# Designing a nanobody against a MarR family regulator

The target is a MarR family DNA-binding transcriptional regulator from Bacteroidota.

Target sequence: MSEDFLIEMGYAGLTGRLKRLSDAFMYQTRDFYREHDSEIEPNWHMIFLLLQKNETMTVTEIADALQLSHPAIVKLINKMKKRGYINSNLDPKDNRRYNLVLSQKAKKELPVLEAYWEAGNKALEEMLEHNTLLLEQLEQLEARMAEADFKTRMDKLLINE

Starting nanobody, numbered sequentially rather than by an antibody scheme: QVQLQESGGGLVQAGGSLRLSCAASGRTLDDFIVGWFRQAPGTEREFVAAIVWIIDRTYYADSVKGRFTISIDKAKNTVYLQMNSLKPEDTAVYYCAALDLSIKRGRYAYWGQGTQVTVSS

The predicted pose of the binder on its target:
């Protein structure tokens, strides 16, 4: 008998379990950073990787790459700029376009940050027993949501025969 | 608990090359990040390059990317900085530093004494 009601509920508990896991990973990762004297936030990780890979990007390009809203990315970028991890430069070809780059502070810290992120990757691989089943199921769910979003699917199921 | 000794500095003409060495003793560098930093008179010490032993990855400041190469000889417990296409702006005291990943404080705590690099114009 499970002591966890969300598990007992099957599909009815699924979205709750996903949120609970996401929140747990965010909180535990932030705890890890603070214990290691790092001021970064867990949700900055992908932005660091994008700017390292592409050297310069706009907010729109970052939002597209992460499939997140423009306002959500602006908020993250502004926090990272305030802490000195990102610099912005006005595009010489378009005075309304800002190009974002990693700062020298960020580049100095990247060796230690990537060591932390690699430890996190390996911890997750171990927790999943080195299989890809969860990744495959996430990919399938994401593909189905792209075909028709959750609201649309709910609406169809409420239609009278 | 780890001691670092730099060598290989000197005087070189602009456009020339030097190779700096950082020999470590006391402990192997397998749990460390090893970085090179430099400081010119009247300036703050700045990051140059780093290598993370366990993931075999290298990192470079923008000012040296494409010209400098950091590497490690694991058997000799030694990190190298190959400096090519040197410019007068590269003139500084170069420091090797190590960060111990096995402890919870992620800062460079072990420093060598430094080696002078002078690039004449």
């Amino acid at each position: 008998m499970s002591e966890d009601f969300l598990i007992e509920m099957g599909y009815a508990g699924l979205t709750g379990r996903l949120k609970r896991l996401s929140d747990a990973f965010m909180y535990q990762t932030r705890d890890f950073y603070r214990e290691h004297d790092s001021e970064i936030e867990p949700n900055w990780h992908m932005i660091f990787l994008l700017l390292q890979k592409n050297e310069t990007m706009t907010v729109t390009e970052i939002a597209d790459a992460l499939q997140l809203s423009h306002p959500a990315i602006v908020k993250l970028i502004n926090k990272m700029k305030k802490r000195g991890y990102i610099n912005s430069n006005l595009d010489p070809k378009d005075n309304r376009r800002y190009n974002l780059v990693l700062s020298q502070k960020a580049k100095k810290e990247l060796p230690v940050l990537e060591a932390y992120w690699e430890a996190g990757n390996k911890a997750l691989e171990e927790m999943l027993e080195h299989n890809t089943l969860l990744l495959e199921q996430l990919e399938q769910l994401e593909a189905r949501m792209a075909e028709a979003d959750f609201k649309t699917r709910m609406d169809k199921l409420l239609i009278n025969e | 608990q780890v001691q670092l000794q730099e060598s290989g500095g000197g005087l070189v003409q602009a456009g020339g090359s030097l190779r700096l060495s950082c020999a470590a003793s006391g402990r192997t560098l397998d749990d460390f990040i090893v970085g090179w930093f430099r400081q010119a008179p009247g300036t703050e010490r700045e990051f140059v390059a780093a290598i993370v032993w366990i993931i075999d990855r290298t990192y470079y400041a923008d000012s040296v990317k494409g010209r400098f190469t950091i590497s490690i000889d694991k058997a000799k417990n030694t990190v190298y900085l190959q400096m090519n296409s040197l410019k007068p702006e590269d003139t500084a005291v170069y420091y090797c530093a190590a960060l111990d990943l096995s402890i919870k404080r992620g800062r460079y705590a072990y420093w060598g004494q430094g080696t002078q690099v002078t690039v004449s114009s």

All structures and outcomes here are predictions of the interface, and none has been tested by experiment.

## The CDR loops and the target's helices

Q: The starting binder has no reliable modelled placement, so its contacts are unknown. What happens with I33V in CDR1 and R105S in CDR3?

A: The pair is predicted to be strongly beneficial and becomes the current lead. V33 rests on target P111, while S105 grazes target H36, D37 and Y116. Smaller side chains may let the loops settle closer, though this step cannot divide the credit.

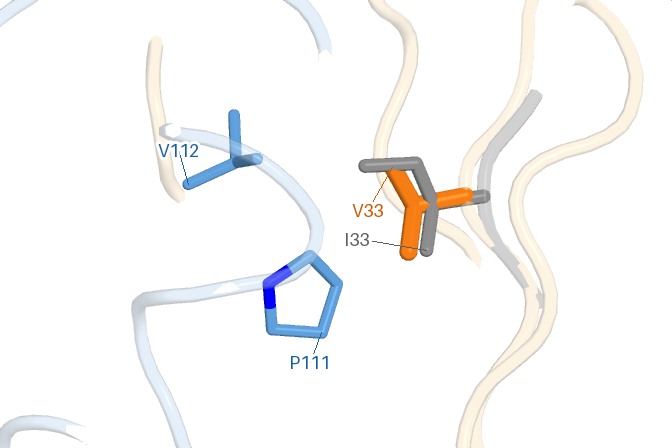
I33V near target P111 and V112, with the old side chain gray, the new one orange and target residues blue. These views use one predicted model apiece and draw its polar contacts as dashes; the description keeps to bonds found in a majority of the models.

Q: In CDR2, R57 forms a salt bridge with target E114. What does R57P do?

A: The prediction is strongly deleterious, and the change is dropped. The binder no longer docks convincingly. Proline cannot pair with glutamate and also restricts the backbone, either of which could be responsible.

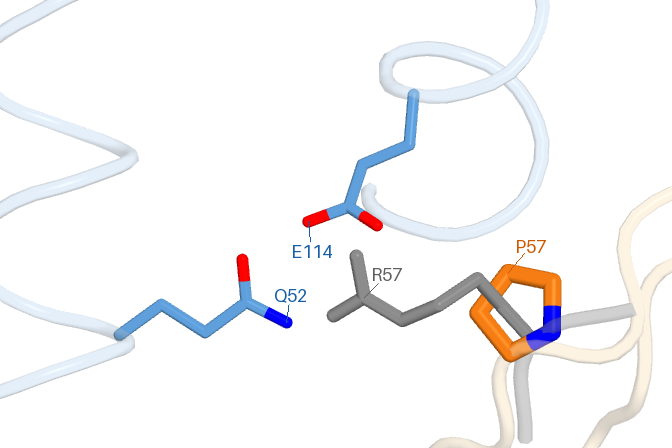
R57P beside target Q52 and E114.

Q: CDR2's Y59 lies against target L110, P111 and E114 and hydrogen-bonds to E114, while CDR3's Y108 brushes target K108 and P111. How do Y59F and Y108S fare?

A: Together they are predicted to be strongly deleterious, so both tyrosines stay. No dependable placement remains. Y59F removes a hydrogen-bonding hydroxyl and Y108S an aromatic ring, and either loss might matter.

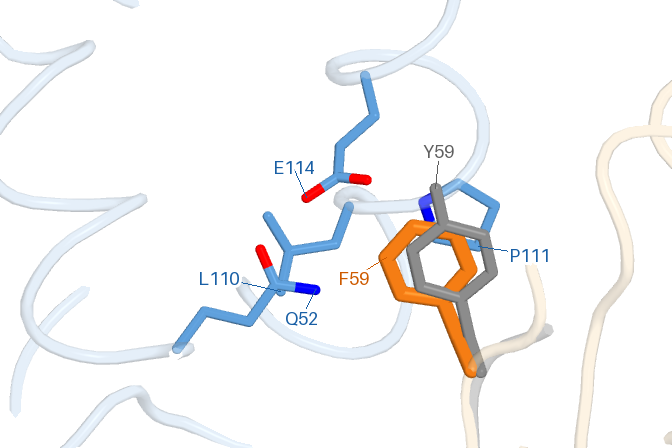
Y59F, laid onto the earlier design's pose, with target Q52, L110, P111 and E114.

Q: Binder R57 pairs with target E114, and G106 in CDR3 makes a backbone-to-backbone hydrogen bond with target H36. What follows from R57K with G106I?

A: This step is predicted to be beneficial and gives the new lead. K57 keeps the salt bridge. I106 keeps the backbone bond and adds contact with target D37, S38, E109 and V112, plausibly filling space that glycine left empty, although it is not tested alone.

Elsewhere, the binder's S105 backbone gains a hydrogen bond to target Y116, and binder Y108 settles against target K108. Framework D62 leaves target K107 and approaches the like-charged target E55.

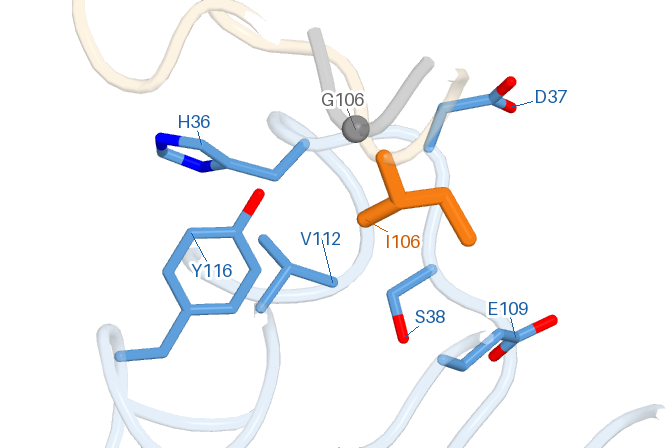
G106I among target H36, D37, S38, E109, V112 and Y116.

## CDR3 and the target's H36 region

Q: Binder I106 now bonds to the backbone of target H36 and touches target D37, S38, E109 and V112. What is the effect of I106V?

A: Although it removes just one carbon, the change is predicted to be strongly deleterious and is discarded. V106 contacts target V112 and Y116 but loses the other partners, including the backbone bond. Isoleucine's extra reach may help seat the loop across this site.

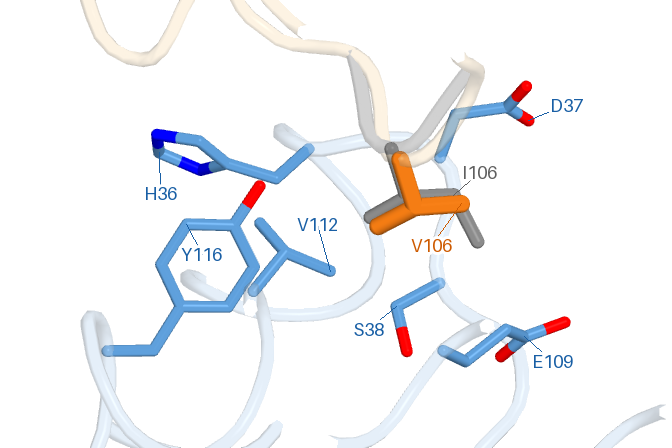
I106V with target H36, D37, S38, E109, V112 and Y116.

Q: Binder I106 spans that same site, while its neighbor R107 has no lasting contact with the target. What about I106A with R107E?

A: A deleterious effect is predicted, and the current lead stands. A106 retains only the backbone bond to target H36, and binder E107 finds no regular partner. The S105 bond to target Y116 and the Y108 contact with target K108 disappear, as does D62's approach to target E55.

Lost packing is a likely cost. The setback is milder than with valine, however, so side-chain length alone cannot explain this position.

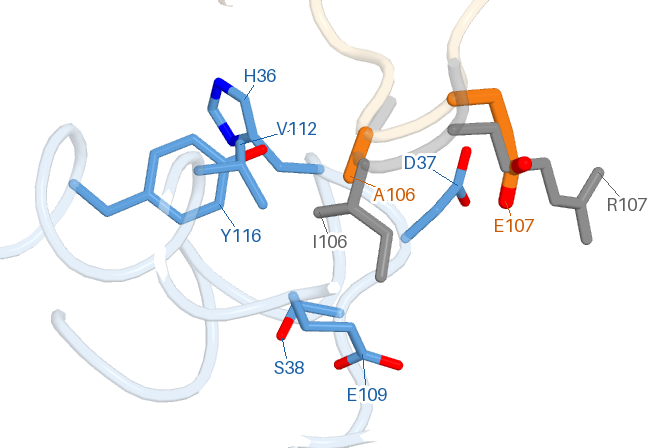
I106A and R107E with target H36, D37, S38, E109, V112 and Y116.

Q: CDR3's L99 touches target V112, a partner it shares with I106. How does the binder respond to L99W and I106H?

A: The combination is predicted to be strongly deleterious and is set aside. W99 reaches target E109 and V112, while H106 contacts target D37, S38 and E109 and hydrogen-bonds to E109. Binder L101 gains target V112, and binder Y108 bonds to the backbone of target K108.

However, the backbone bonds to target H36 and Y116 are gone. The bulky rings may displace the loop in a way that new contacts cannot repay.

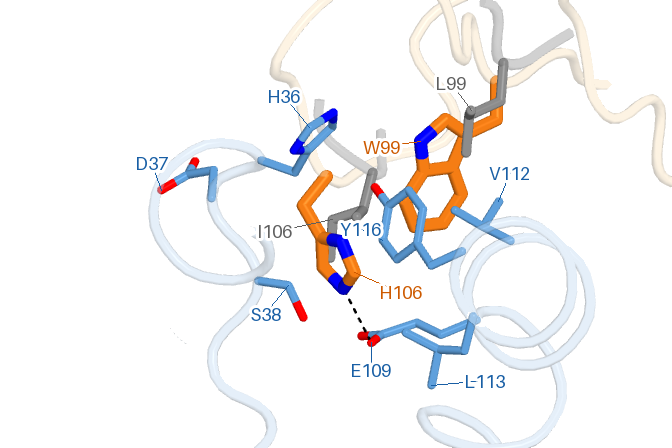
I106H and L99W with target H36, D37, S38, E109, V112, L113 and Y116.

Q: CDR3's K104 lies against target E35 and H36 and forms a salt bridge with E35, while I106 bonds to H36 and reaches across to V112. What do K104Y and I106A do?

A: They are predicted to be strongly deleterious, and neither is kept. The model cannot place this binder with confidence. Since I106A left the binder docked when paired with R107E, losing the lysine's charge or adding a ring probably contributes.

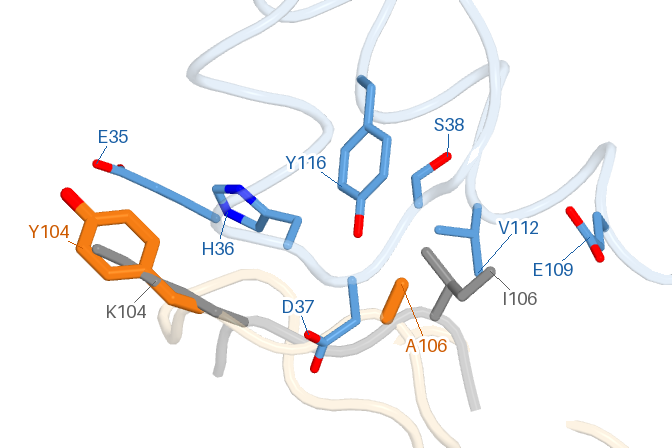
I106A and K104Y with target E35, H36, D37, S38, E109, V112 and Y116.

## CDR2, CDR3 and the target's P111 helix

Q: W53 in CDR2 makes no consistent contact with the target. What comes of W53L?

A: The change is predicted to be beneficial and joins the current lead. L53 also lacks a regular target partner, so contacts do not explain the gain. An indirect effect on loop shape is possible.

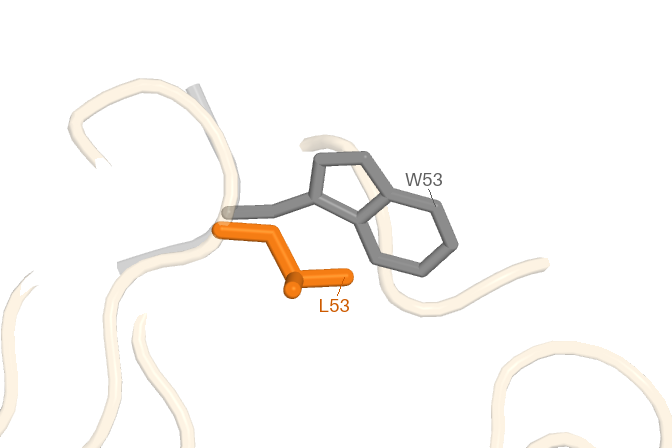
W53L, with no target residue close enough to be drawn.

Q: Binder L99 touches target V112. In the current lead, I106 contacts target S38, E109, V112 and L113 and still bonds to H36. What is expected of L99M with I106V?

A: The predicted effect is strongly deleterious, so both are dropped. M99 preserves the V112 contact, but V106 again touches only target V112 and Y116. This repeats the pattern of I106V alone, making valine the likelier cause.

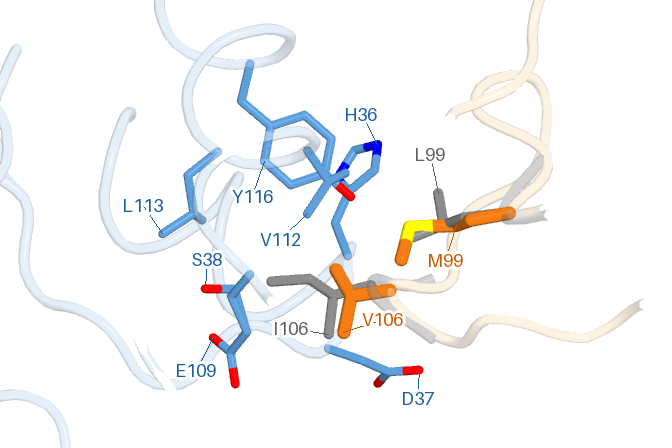
I106V and L99M with target H36, D37, S38, E109, V112, L113 and Y116.

Q: Binder L99 and Y108 rest against target V112 and K108, respectively. How do L99Y and Y108E turn out?

A: This pair is predicted to be strongly deleterious and goes no further. The binder's placement becomes uncertain. Glutamate might seem a good partner for lysine, but it gives up a ring that can lie along the lysine's hydrocarbon stem. Crowding by Y99 is another possible cause.

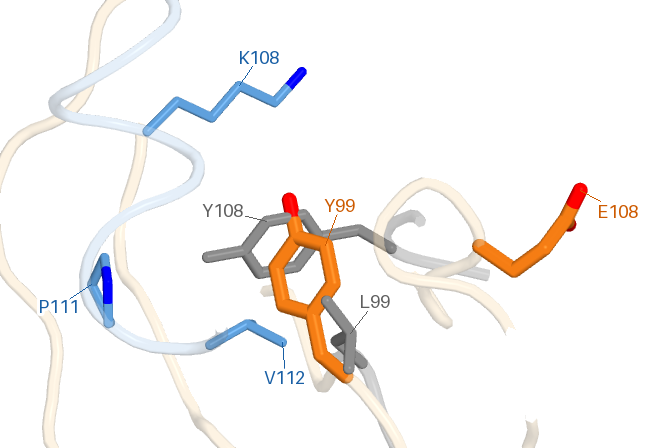
L99Y and Y108E with target K108, P111 and V112.

Q: CDR2's A50 touches target P111, and binder K104 contacts target E35 and H36, pairing with E35. What happens with A50I and K104R?

A: The current lead is retained, as the step is predicted to be strongly deleterious. Both new residues keep their predecessors' contacts. Elsewhere, binder V33 loses target P111, framework F37 loses target K108, and S105 loses its bond to target Y116. A larger side chain may push the surfaces apart, but which one is unresolved.

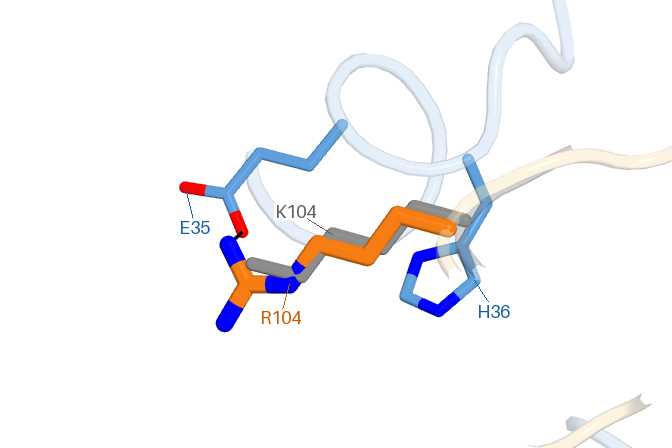
K104R beside target E35 and H36.

## Polar contacts and the edges of the interface

Q: Binder K104 forms a salt bridge with target E35, and the S105 backbone bonds to target Y116. What results from K104R with S105R?

A: Strongly deleterious is the prediction, and neither change stays. R104 keeps the salt bridge, but R105 loses the hydrogen bond and only skims target H36, D37 and Y116. Binder V33 also loses target P111, and I106 loses target L113, suggesting that the loops shift.

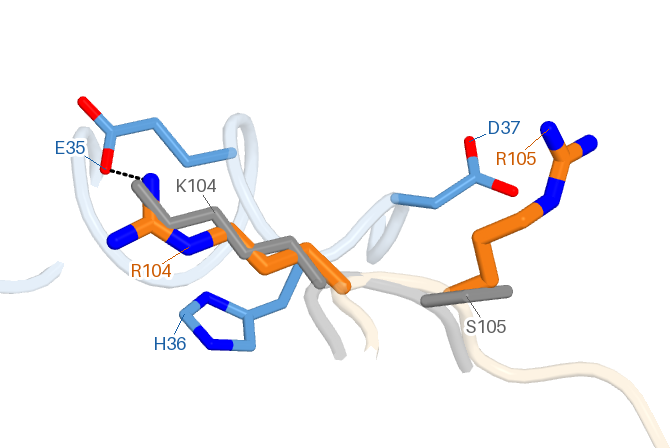
K104R and S105R with target E35, H36 and D37.

Q: Binder Y59 covers target L110, P111 and E114 and hydrogen-bonds to E114. What does Y59H do?

A: It is predicted to be deleterious, so tyrosine remains. H59 keeps the bond and the contacts with P111 and E114, but misses L110. Framework F47 gains contact with target P111, and D62 with target E55. The smaller ring seems to do only part of tyrosine's job.

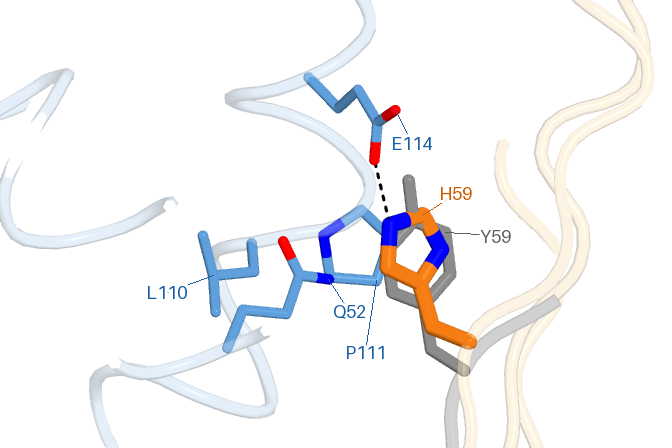
Y59H with target Q52, L110, P111 and E114.

Q: Binder S105 bonds through its backbone to target Y116. What is the effect of S105R alone?

A: The change is predicted to be strongly deleterious and is rejected. R105 again loses the bond and barely reaches target H36, D37 and Y116. Because the bond involves the backbone, arginine probably acts by disturbing the loop's position. This supports a role for R105S in the first step, and means the K104R with S105R result says little about R104.

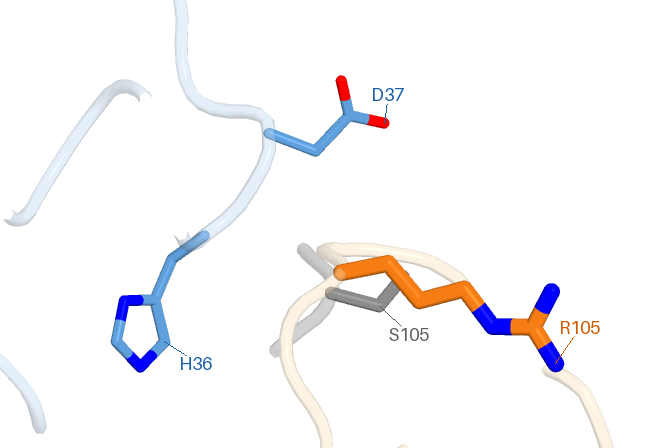
S105R beside target H36 and D37.

Q: CDR2's I54 lightly touches target A115, and binder Y108 lies against target K108. What follows from I54V and Y108V?

A: Both are discarded, with a predicted effect that is strongly deleterious. No convincing docked arrangement emerges. Every replacement of Y108 has ended this way, which suggests its ring matters, though each came with a second change.

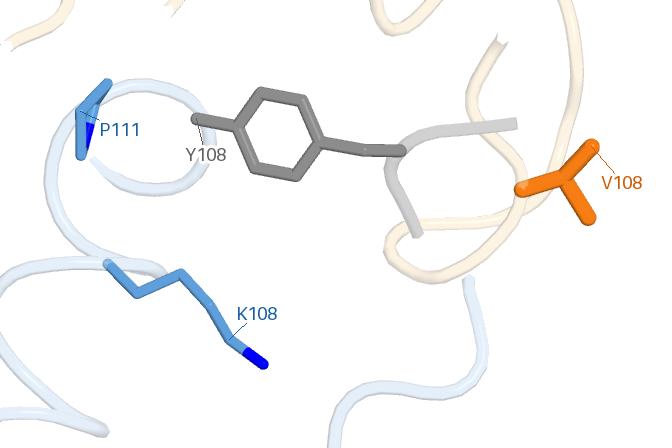
Y108V, laid onto the earlier design's pose, with target K108 and P111.

Q: Binder S105 and I106 make backbone bonds to target Y116 and H36, and I106 also contacts target S38, E109, V112 and L113. How do S105G and I106A fare?

A: They are predicted to be deleterious, leaving the current lead in place. Both bonds vanish. G105 merely brushes target E35, H36 and D37, and A106 grazes target Y116. Less packing and more flexibility probably loosen the loop, though the contacts do not explain why this costs less than I106V.

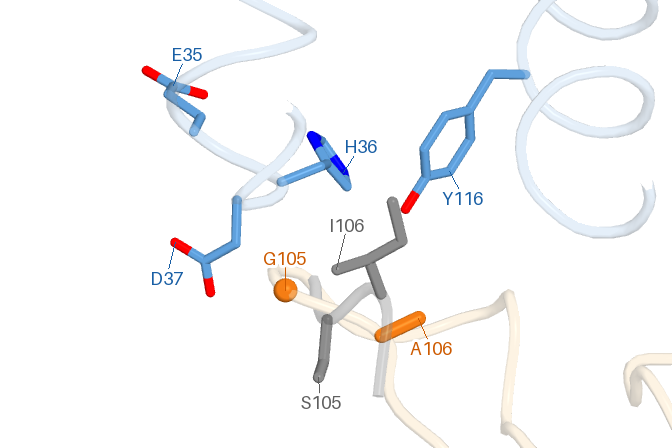
I106A and S105G, with the old binder laid onto the new pose, near target E35, H36, D37 and Y116.

Q: Binder K104 touches target E35 and H36 and forms a salt bridge with E35. What does K104N do?

A: This single change is predicted to be strongly deleterious and is not adopted. N104 still touches both residues but cannot form the salt bridge. Lysine's charge and reach therefore appear to matter more than contact alone.

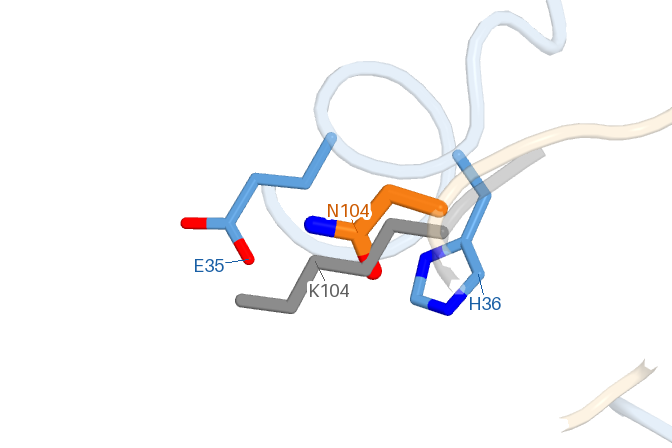
K104N beside target E35 and H36.

## What this target wants from a binder

The best design carries I33V, W53L, R57K, R105S and G106I. It is predicted to be a large improvement on the start, with a moderately confident interface.

Final sequence: QVQLQESGGGLVQAGGSLRLSCAASGRTLDDFVVGWFRQAPGTEREFVAAIVLIIDKTYYADSVKGRFTISIDKAKNTVYLQMNSLKPEDTAVYYCAALDLSIKSIRYAYWGQGTQVTVSS

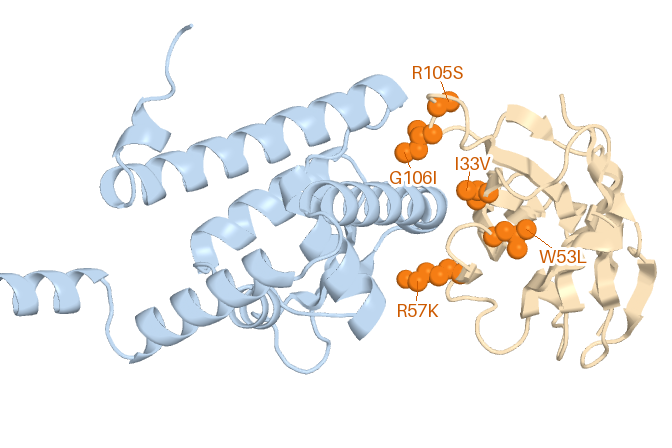
The final complex, with the target pale blue, the binder pale orange and side chains that differ from the start as orange spheres.

The predictions favor nonpolar cover for the target helix around P111, V112 and A115. Binder V33, A50, V52, I55, L99 and L101 provide it, while F37, F47 and Y108 lie against target K108. Binder Y59 suits its site by both reaching target L110 and bonding to E114. Away from direct contact, leucine is preferred to tryptophan at binder position 53.

They also favor positive side chains facing the target's glutamates: lysine at 104 for E35, and lysine or arginine at 57 for E114. Framework D62 adds a salt bridge with target K107, though that position is never varied.

In CDR3, the preferred arrangement is a small serine at 105 beside isoleucine at 106, which fits among target S38, E109, V112 and L113. The backbones of these two residues bond to target Y116 and H36.

The predictions argue against proline at binder position 57, histidine at 59, an uncharged residue at 104, arginine at 105 and valine at 106. On weaker evidence from paired changes, they also discourage alanine or histidine at 106, added bulk at 50 or 99, and removing the ring at 108.